A phenylalanine on a loop stands out from the mostly helical binding site of this target, a DUF3791 domain-containing protein from Bacteroidales. The binder is a nanobody, with three binding loops, CDR1 to CDR3. All structures and outcomes here are computed, and none has been checked by experiment.

Target sequence: MTREHVEYITAVIGTLSLMLGVSSSCIYNRINAAGIIDGYLVKCYDVLHTFSLEYVAQDIIDIMKRKGLEIC

Starting nanobody: QVQLVESGGGSVQAGGSLRLSCAASGYTFDLVLVAWFRQAPGKGDERVAVILRVSGGTNYADSVKGRFTISQDNAKNTVYLQMNSLKPEDTALYYCASETLDSTSYGFDNWGQGTQVTVSS

Numbering is sequential along each chain rather than by an antibody scheme. Residues belong to the nanobody unless marked as the target's. Each candidate is built from and compared with the reference, the best design so far.

## Candidate 1: T100D, S103Q

In CDR3, the Thr100 backbone hydrogen-bonds to target Lys43, while Ser103 has no regular partner. What do T100D and S103Q do?

Prediction: Modelled binding is essentially unchanged, and the reference stays. Asp100 keeps the bond, as suits a contact made through the backbone. Gln103 grazes target Gly39, and Leu33 loses touch with target Cys44.

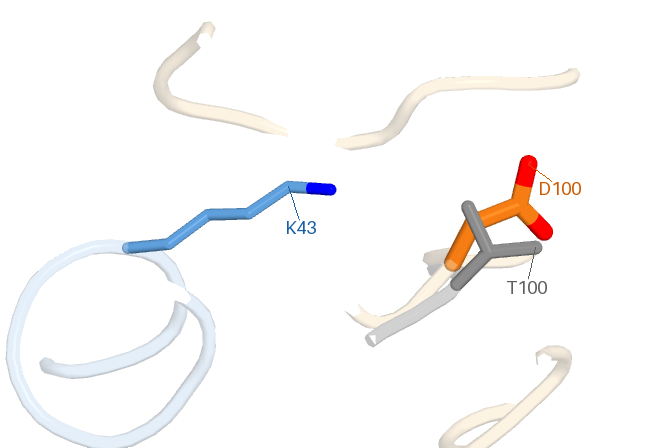
T100D beside target Lys43, with the old side chain gray, the new one orange and the target blue. In every panel, a dashed line is a polar contact in that particular model; the text follows the consensus of the predictions, so the two can differ.

## Candidate 2: F29Y, D30L

Phe29 in CDR1 rests against target Arg66, and Asp30 makes no lasting contact. How do F29Y and D30L fare?

Prediction: The pair is predicted to impair binding severely. Neither new residue holds on to the target. The lost arginine contact hardly explains so large a drop, and either mutation could be responsible.

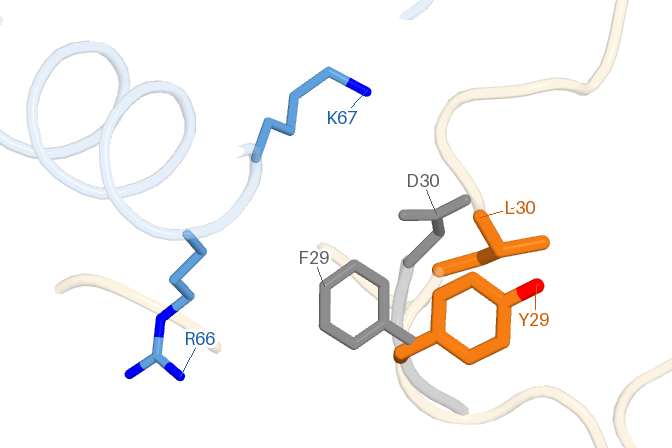
F29Y and D30L with target Arg66 and Lys67.

## Candidate 3: R53I

Arg53 in CDR2 has no consistent contact with the target. Does R53I matter?

Prediction: This candidate is predicted to bind much more tightly and becomes the reference. Ile53 has no consistent partner either, so contacts do not explain the gain. Removing a positive charge or adding a branched side chain might favor the loop's bound shape.

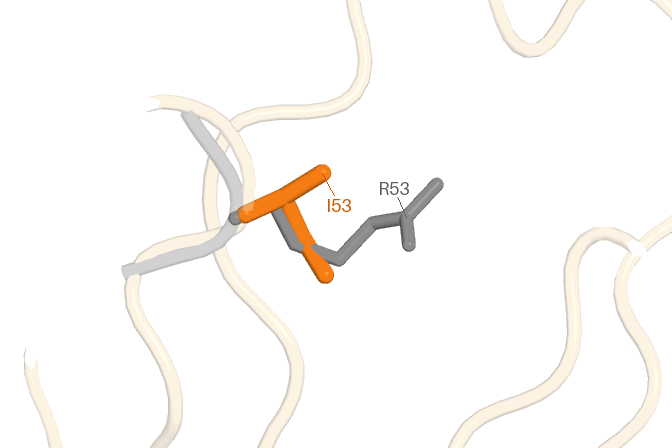
R53I, with no target residue near enough to draw.

## Candidate 4: L31S, L33F, S103T

In CDR1, the Leu31 backbone bonds to target Arg66, and Leu33 lies against target Cys44 and Val47. Ser103 now skims target Gly39 and Lys43. What follows from L31S, L33F and S103T?

Prediction: The modelled interaction gets weaker. Phe33 adds target Tyr40 to its contacts, but Ser31 disengages and Thr103 stays marginal. Ser55 and Thr100 lose their backbone bonds and Phe108 leaves target Val47, suggesting that the larger ring may shift the fit.

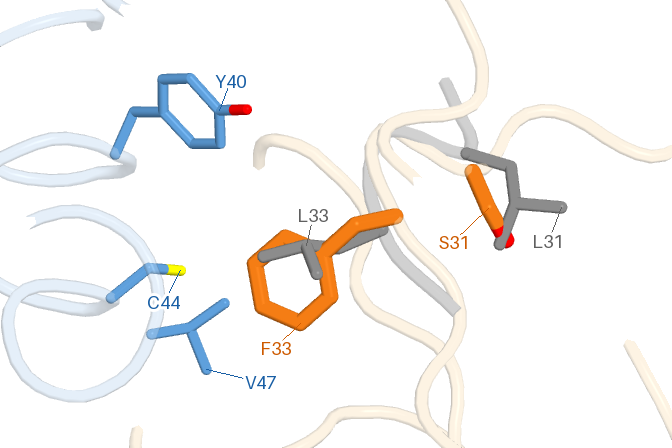
L33F and L31S with target Tyr40, Cys44 and Val47.

## Candidate 5: L52V, S103L

Leu52 in CDR2 sits against target Phe51 and Asp59, while Ser103 brushes target Gly39 and Lys43. What about L52V with S103L?

Prediction: The candidate is predicted to bind far more weakly. Val52 keeps the leucine's partners, and Leu103 has none. Hydrogen bonds from the Ser55 backbone to target Asp59 and from Asn59 to the backbone of target Thr50 disappear, perhaps because the shorter valine seats CDR2 differently.

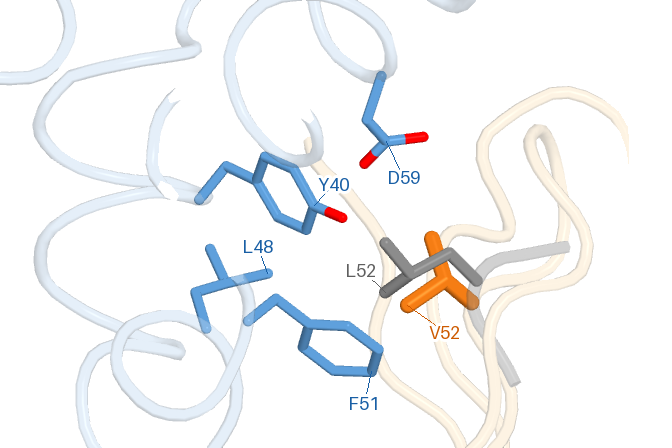
L52V among target Tyr40, Leu48, Phe51 and Asp59.

## Candidate 6: L52A

What happens when L52A alone trims the leucine facing target Phe51 and Asp59 to a methyl group?

Prediction: It underperforms badly in silico. Ala52 loses target Phe51 and only grazes target Tyr55 and Asp59, while Ser55 and Gly57 pick up contacts with that tyrosine. Leucine probably supplies the nonpolar bulk needed beside the phenylalanine ring.

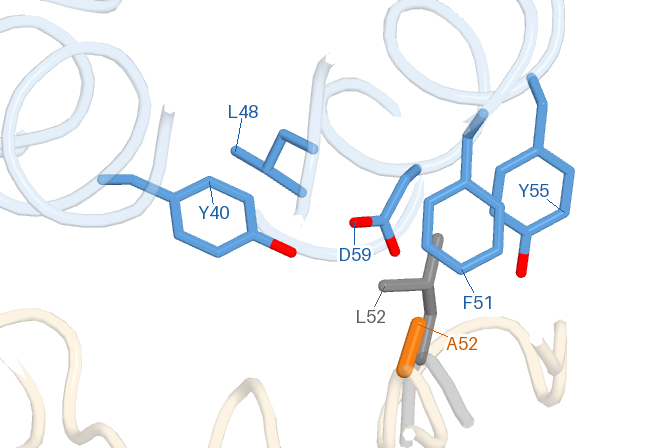
L52A with target Tyr40, Leu48, Phe51, Tyr55 and Asp59.

## Candidate 7: V50S, G57M

In CDR2, Val50 contacts target Val47 and Phe51, and Gly57 just reaches the same ring. How do V50S and G57M compare?

Prediction: Computed binding holds level, so neither is kept. Ser50 retains target Phe51 but loses target Val47, while Met57 lies along target Tyr55 and Gln58. The added packing may offset the loss.

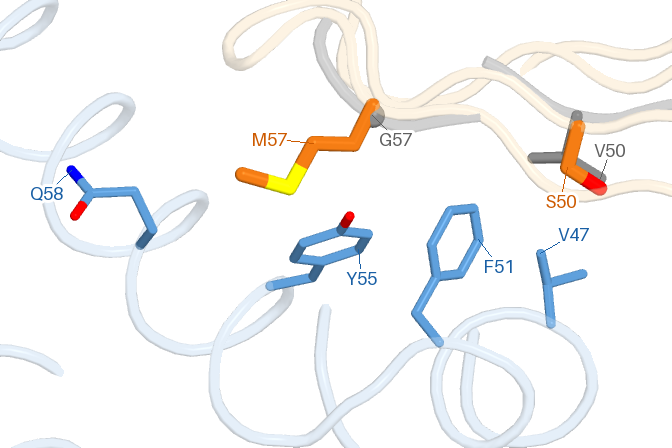
V50S and G57M with target Val47, Phe51, Tyr55 and Gln58.

## Candidate 8: L52Y, D102L

Leu52 meets target Phe51 and Asp59, whereas Asp102 in CDR3 has no settled partner. What comes of L52Y and D102L?

Prediction: The modelled interaction gets much weaker. The nanobody cannot be placed reliably, so its new contacts are unknown. A rigid, bulky tyrosine may not fit the leucine's space, though D102L could contribute.

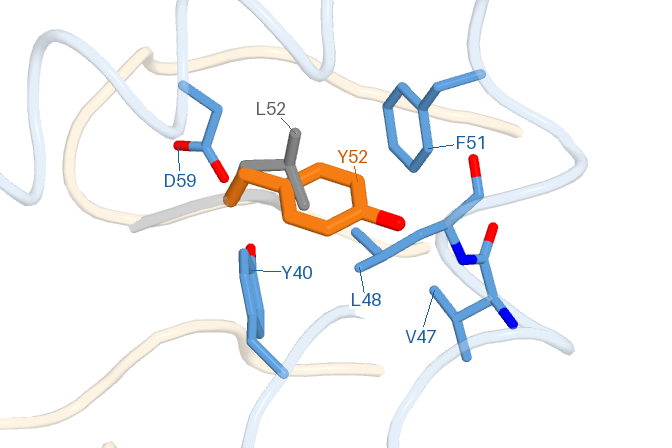
L52Y overlaid on the reference pose, with target Tyr40, Val47, Leu48, Phe51 and Asp59.

## Candidate 9: L52R, N59M

Leu52 and Asn59 of CDR2 both touch target Phe51, and Asn59 hydrogen-bonds to target Thr50. What is the effect of L52R with N59M?

Prediction: These mutations are predicted to impair binding greatly, and no trustworthy arrangement emerges. Plausibly, arginine brings charge into a partly nonpolar space, while methionine cannot replace the amide's hydrogen bonds.

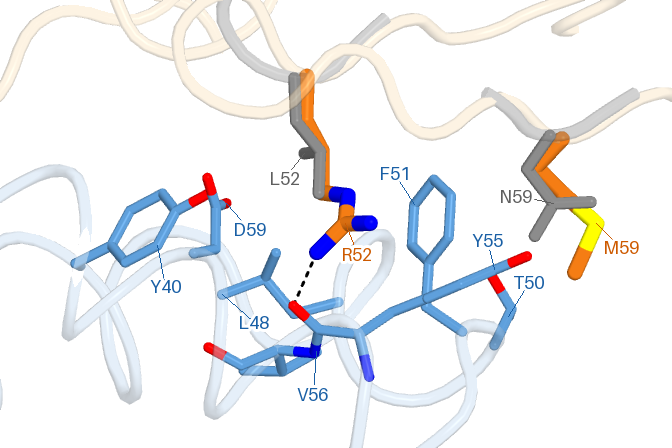
L52R and N59M with target residues including Leu48, Thr50, Phe51 and Asp59.

## Candidate 10: L31V, V50I, S55G

Leu31 bonds to target Arg66, Val50 meets target Val47 and Phe51, and Ser55 in CDR2 bonds to target Asp59 through backbone and hydroxyl. How do L31V, V50I and S55G perform?

Prediction: The candidate is predicted to bind more weakly. Ile50 keeps the same partners, and Val31 only brushes the arginine. Gly55 makes backbone bonds to target Tyr55 and Asp59, but lacks a hydroxyl for the carboxylate, one possible cause of the decline.

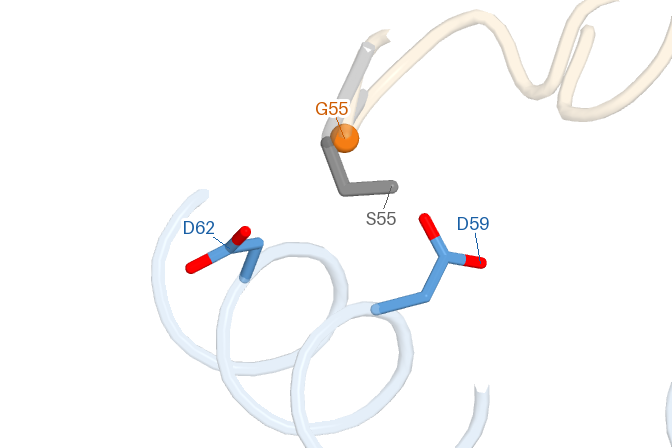
S55G with target Asp59 and Asp62.

## Candidate 11: S105E

Ser105 in CDR3 lightly touches target Lys43. What does the negative charge of S105E do?

Prediction: Performance in silico is about the same, and the reference stands. Glu105 also makes only glancing contact, with no salt bridge. A nearby opposite charge seems insufficient without suitable geometry.

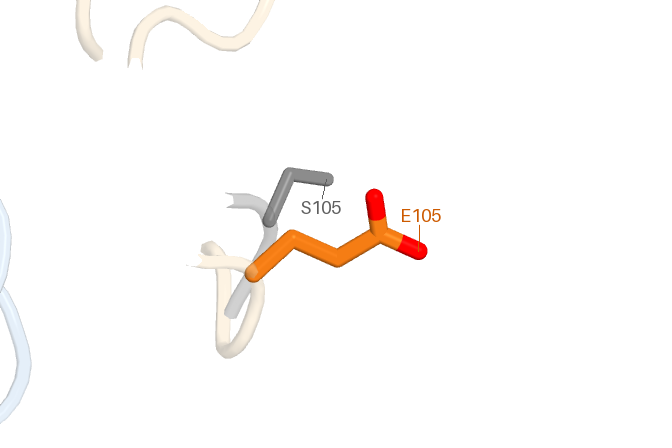
S105E, with no target residue close enough to show.

## Candidate 12: L31F, D102S, S103G

Leu31 bonds to target Arg66, Asp102 is unengaged, and Ser103 skims target Gly39 and Lys43. Do L31F, D102S and S103G shift the balance?

Prediction: Expected binding hardly moves, and none is retained. Phe31 preserves the backbone bond, while Ser102 and Gly103 graze target Lys43. Phe29 stops packing against target Arg66, which suggests that this contact is dispensable.

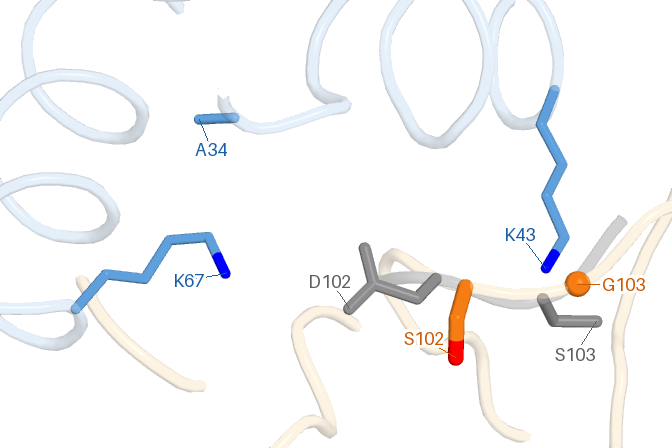
S103G and D102S with target Ala34, Lys43 and Lys67.

## Candidate 13: L31I, V54A, S103N

Val54 in CDR2 leans on target Asp62 and Ile63, Leu31 bonds to target Arg66, and Ser103 brushes target Gly39 and Lys43. What results from L31I, V54A and S103N?

Prediction: Together they are predicted to improve binding, and all enter the reference. Ala54 keeps the valine's partners, Ile31 only skims the arginine, and Asn103 has no stable contact. Framework Arg47 loses its bond to the backbone of target Asp46, while Leu101 gains target Gly39. Alanine may fit more easily against the helix, but the contacts single out no cause.

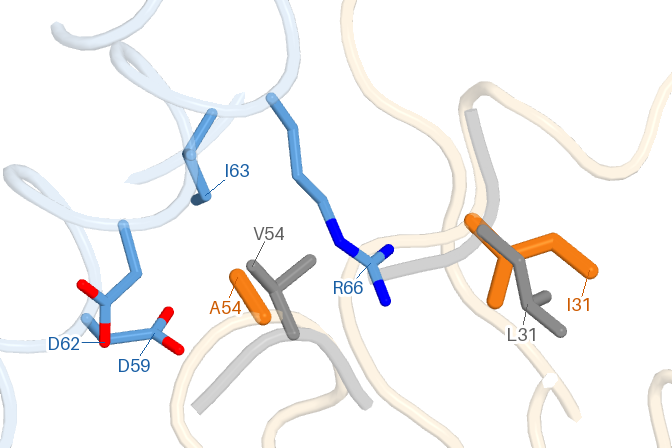
V54A and L31I with target Asp59, Asp62, Ile63 and Arg66.

## Candidate 14: S55K, E99W, D109N

Ser55 bonds to target Asp59, while Glu99 and Asp109 in CDR3 form salt bridges with target Lys43. Where do S55K, E99W and D109N lead?

Prediction: The modelled interaction weakens sharply. Lys55 leaves the aspartate for target Gln58, and Asn109 disengages. Trp99 lies against target Tyr40, Lys43 and Cys44 and bonds to the backbone of target Gly39. These contacts apparently cannot repay the lost salt bridges and serine bonds.

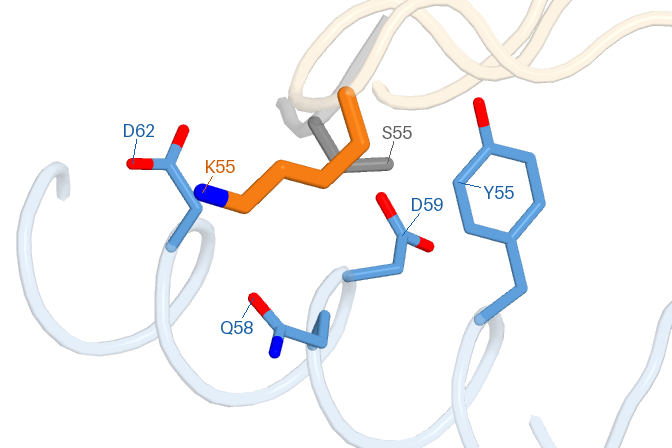
S55K with target Tyr55, Gln58, Asp59 and Asp62.

## Candidate 15: F29D, D102S

Phe29 now only grazes target Arg66, as Asp102 does target Gly39. What do F29D and D102S bring?

Prediction: The candidate roughly ties in silico and is set aside. Asp29 forms no salt bridge with the arginine, and Ser102 hydrogen-bonds to target Lys43. That bond may add little because the lysine already has partners.

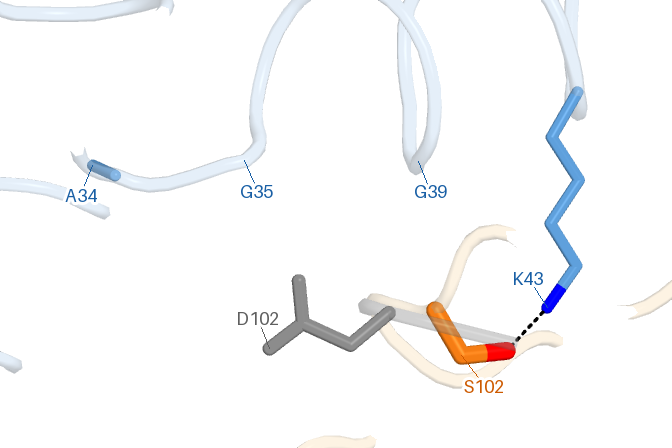
D102S with target Ala34, Gly35, Gly39 and Lys43.

## Candidate 16: G57A, L101F

Gly57 is at the edge of target Phe51, and Leu101 in CDR3 nestles among target Ile36, Gly39, Tyr40 and Lys67. How do the enlargements G57A and L101F fare?

Prediction: This candidate outperforms the reference in silico and replaces it. Ala57 presses against target Phe51 and Tyr55, while Phe101 keeps the leucine's partners and adds target Gly35. Leu52 also reaches target Leu48, and Tyr106 bonds to target Asp46. Fuller nonpolar packing is a likely reason, though neither mutation is tested alone.

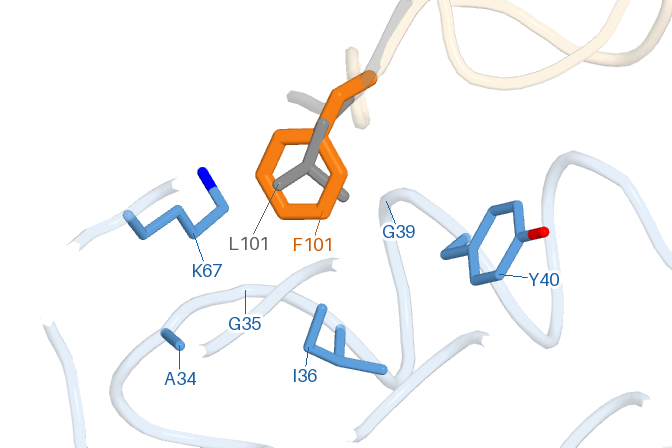
L101F with target Ala34, Gly35, Ile36, Gly39, Tyr40 and Lys67.

## Candidate 17: E99Y, T100P, D102N

Glu99 and the Thr100 backbone hold target Lys43, and Asp102 skims target Gly39. What changes with E99Y, T100P and D102N?

Prediction: The set is predicted to impair binding. Tyr99 contacts target Lys43 and Cys44 but forms no salt bridge, Pro100 loses the backbone bond, and Asn102 stays peripheral. Phe101 slides off target Gly39 and Tyr40. Lost charge pairing and a loop reshaped by proline could both contribute.

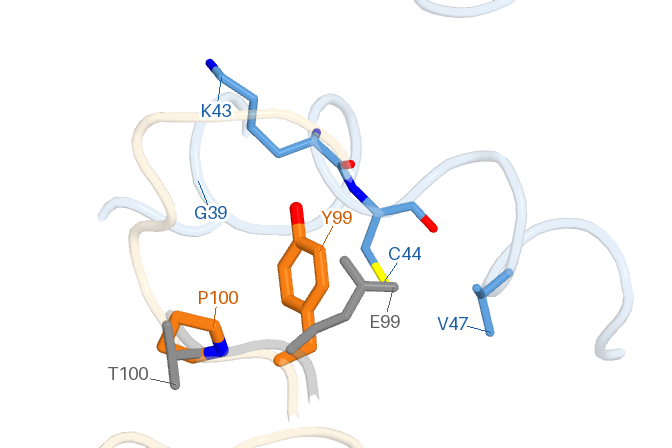
E99Y and T100P with target Gly39, Lys43, Cys44 and Val47.

## Candidate 18: L52I, I53K, Y106G

Leu52 contacts target Leu48, Phe51 and Asp59, Ile53 brushes target Asp59 and Arg66, and Tyr106 in CDR3 engages target Lys43 and Asp46. What is the effect of L52I, I53K and Y106G?

Prediction: The nanobody is predicted to bind far more weakly, with no dependable placement on the target. Altered branching at 52, restored positive charge at 53 and the missing ring at 106 are all possible causes.

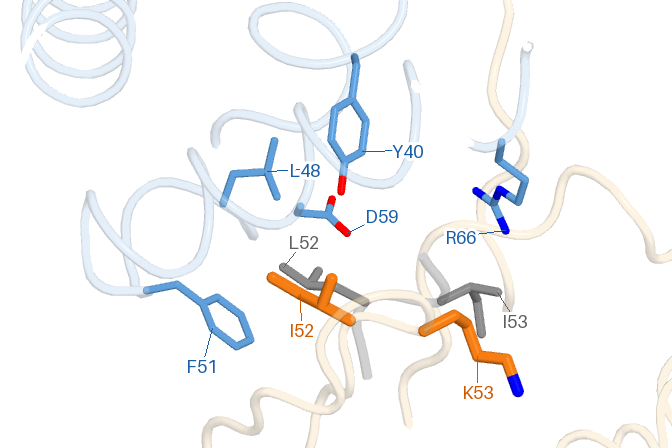
L52I and I53K with target Tyr40, Leu48, Phe51, Asp59 and Arg66.

## The resulting design

Candidate 16 is the best overall, carrying L31I, R53I, V54A, G57A, L101F and S103N. It is predicted to bind much more tightly than the starting nanobody, and its interface is modelled with confidence.

Final sequence: QVQLVESGGGSVQAGGSLRLSCAASGYTFDIVLVAWFRQAPGKGDERVAVILIASGATNYADSVKGRFTISQDNAKNTVYLQMNSLKPEDTALYYCASETFDNTSYGFDNWGQGTQVTVSS

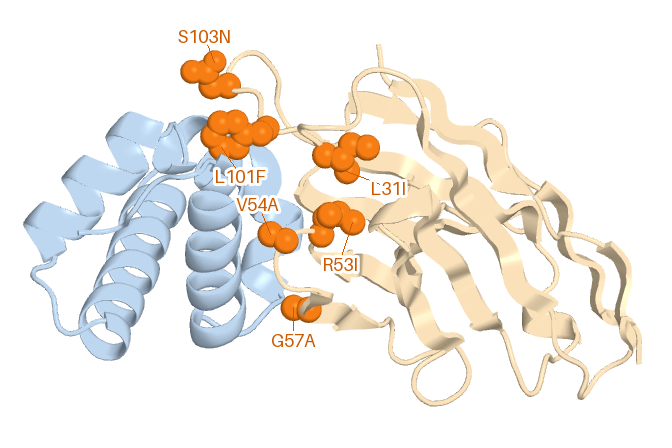
The final complex, with the target pale blue, the nanobody pale orange and the mutated side chains as orange spheres.

## What this target wants

Around target Phe51, the predictions favor closely fitted nonpolar side chains, above all Leu52, supported by Val50 and Ala57. Polar Ser55 and Asn59 border this patch, bonding to target Asp59 and Thr50 respectively. Isoleucine is favored over arginine at 53 despite scant contact, and a small alanine suffices at 54.

In CDR3, they favor acidic residues at 99 and 109 to pair with target Lys43, backed by the backbone bond from 100. A large hydrophobic residue at 101 suits target Ile36 and Tyr40, and Tyr106 meets target Asp46. Nearby, Leu33 of CDR1 joins Phe108 in covering target Val47.

The predictions argue most strongly against replacing Leu52, since every candidate that does so fares much worse. On evidence from combined mutations only, they also discourage removing Ser55, trading Glu99 for an aromatic residue or enlarging Leu33. Extra acidic side chains at 29 and 105 form no salt bridge and show no predicted benefit.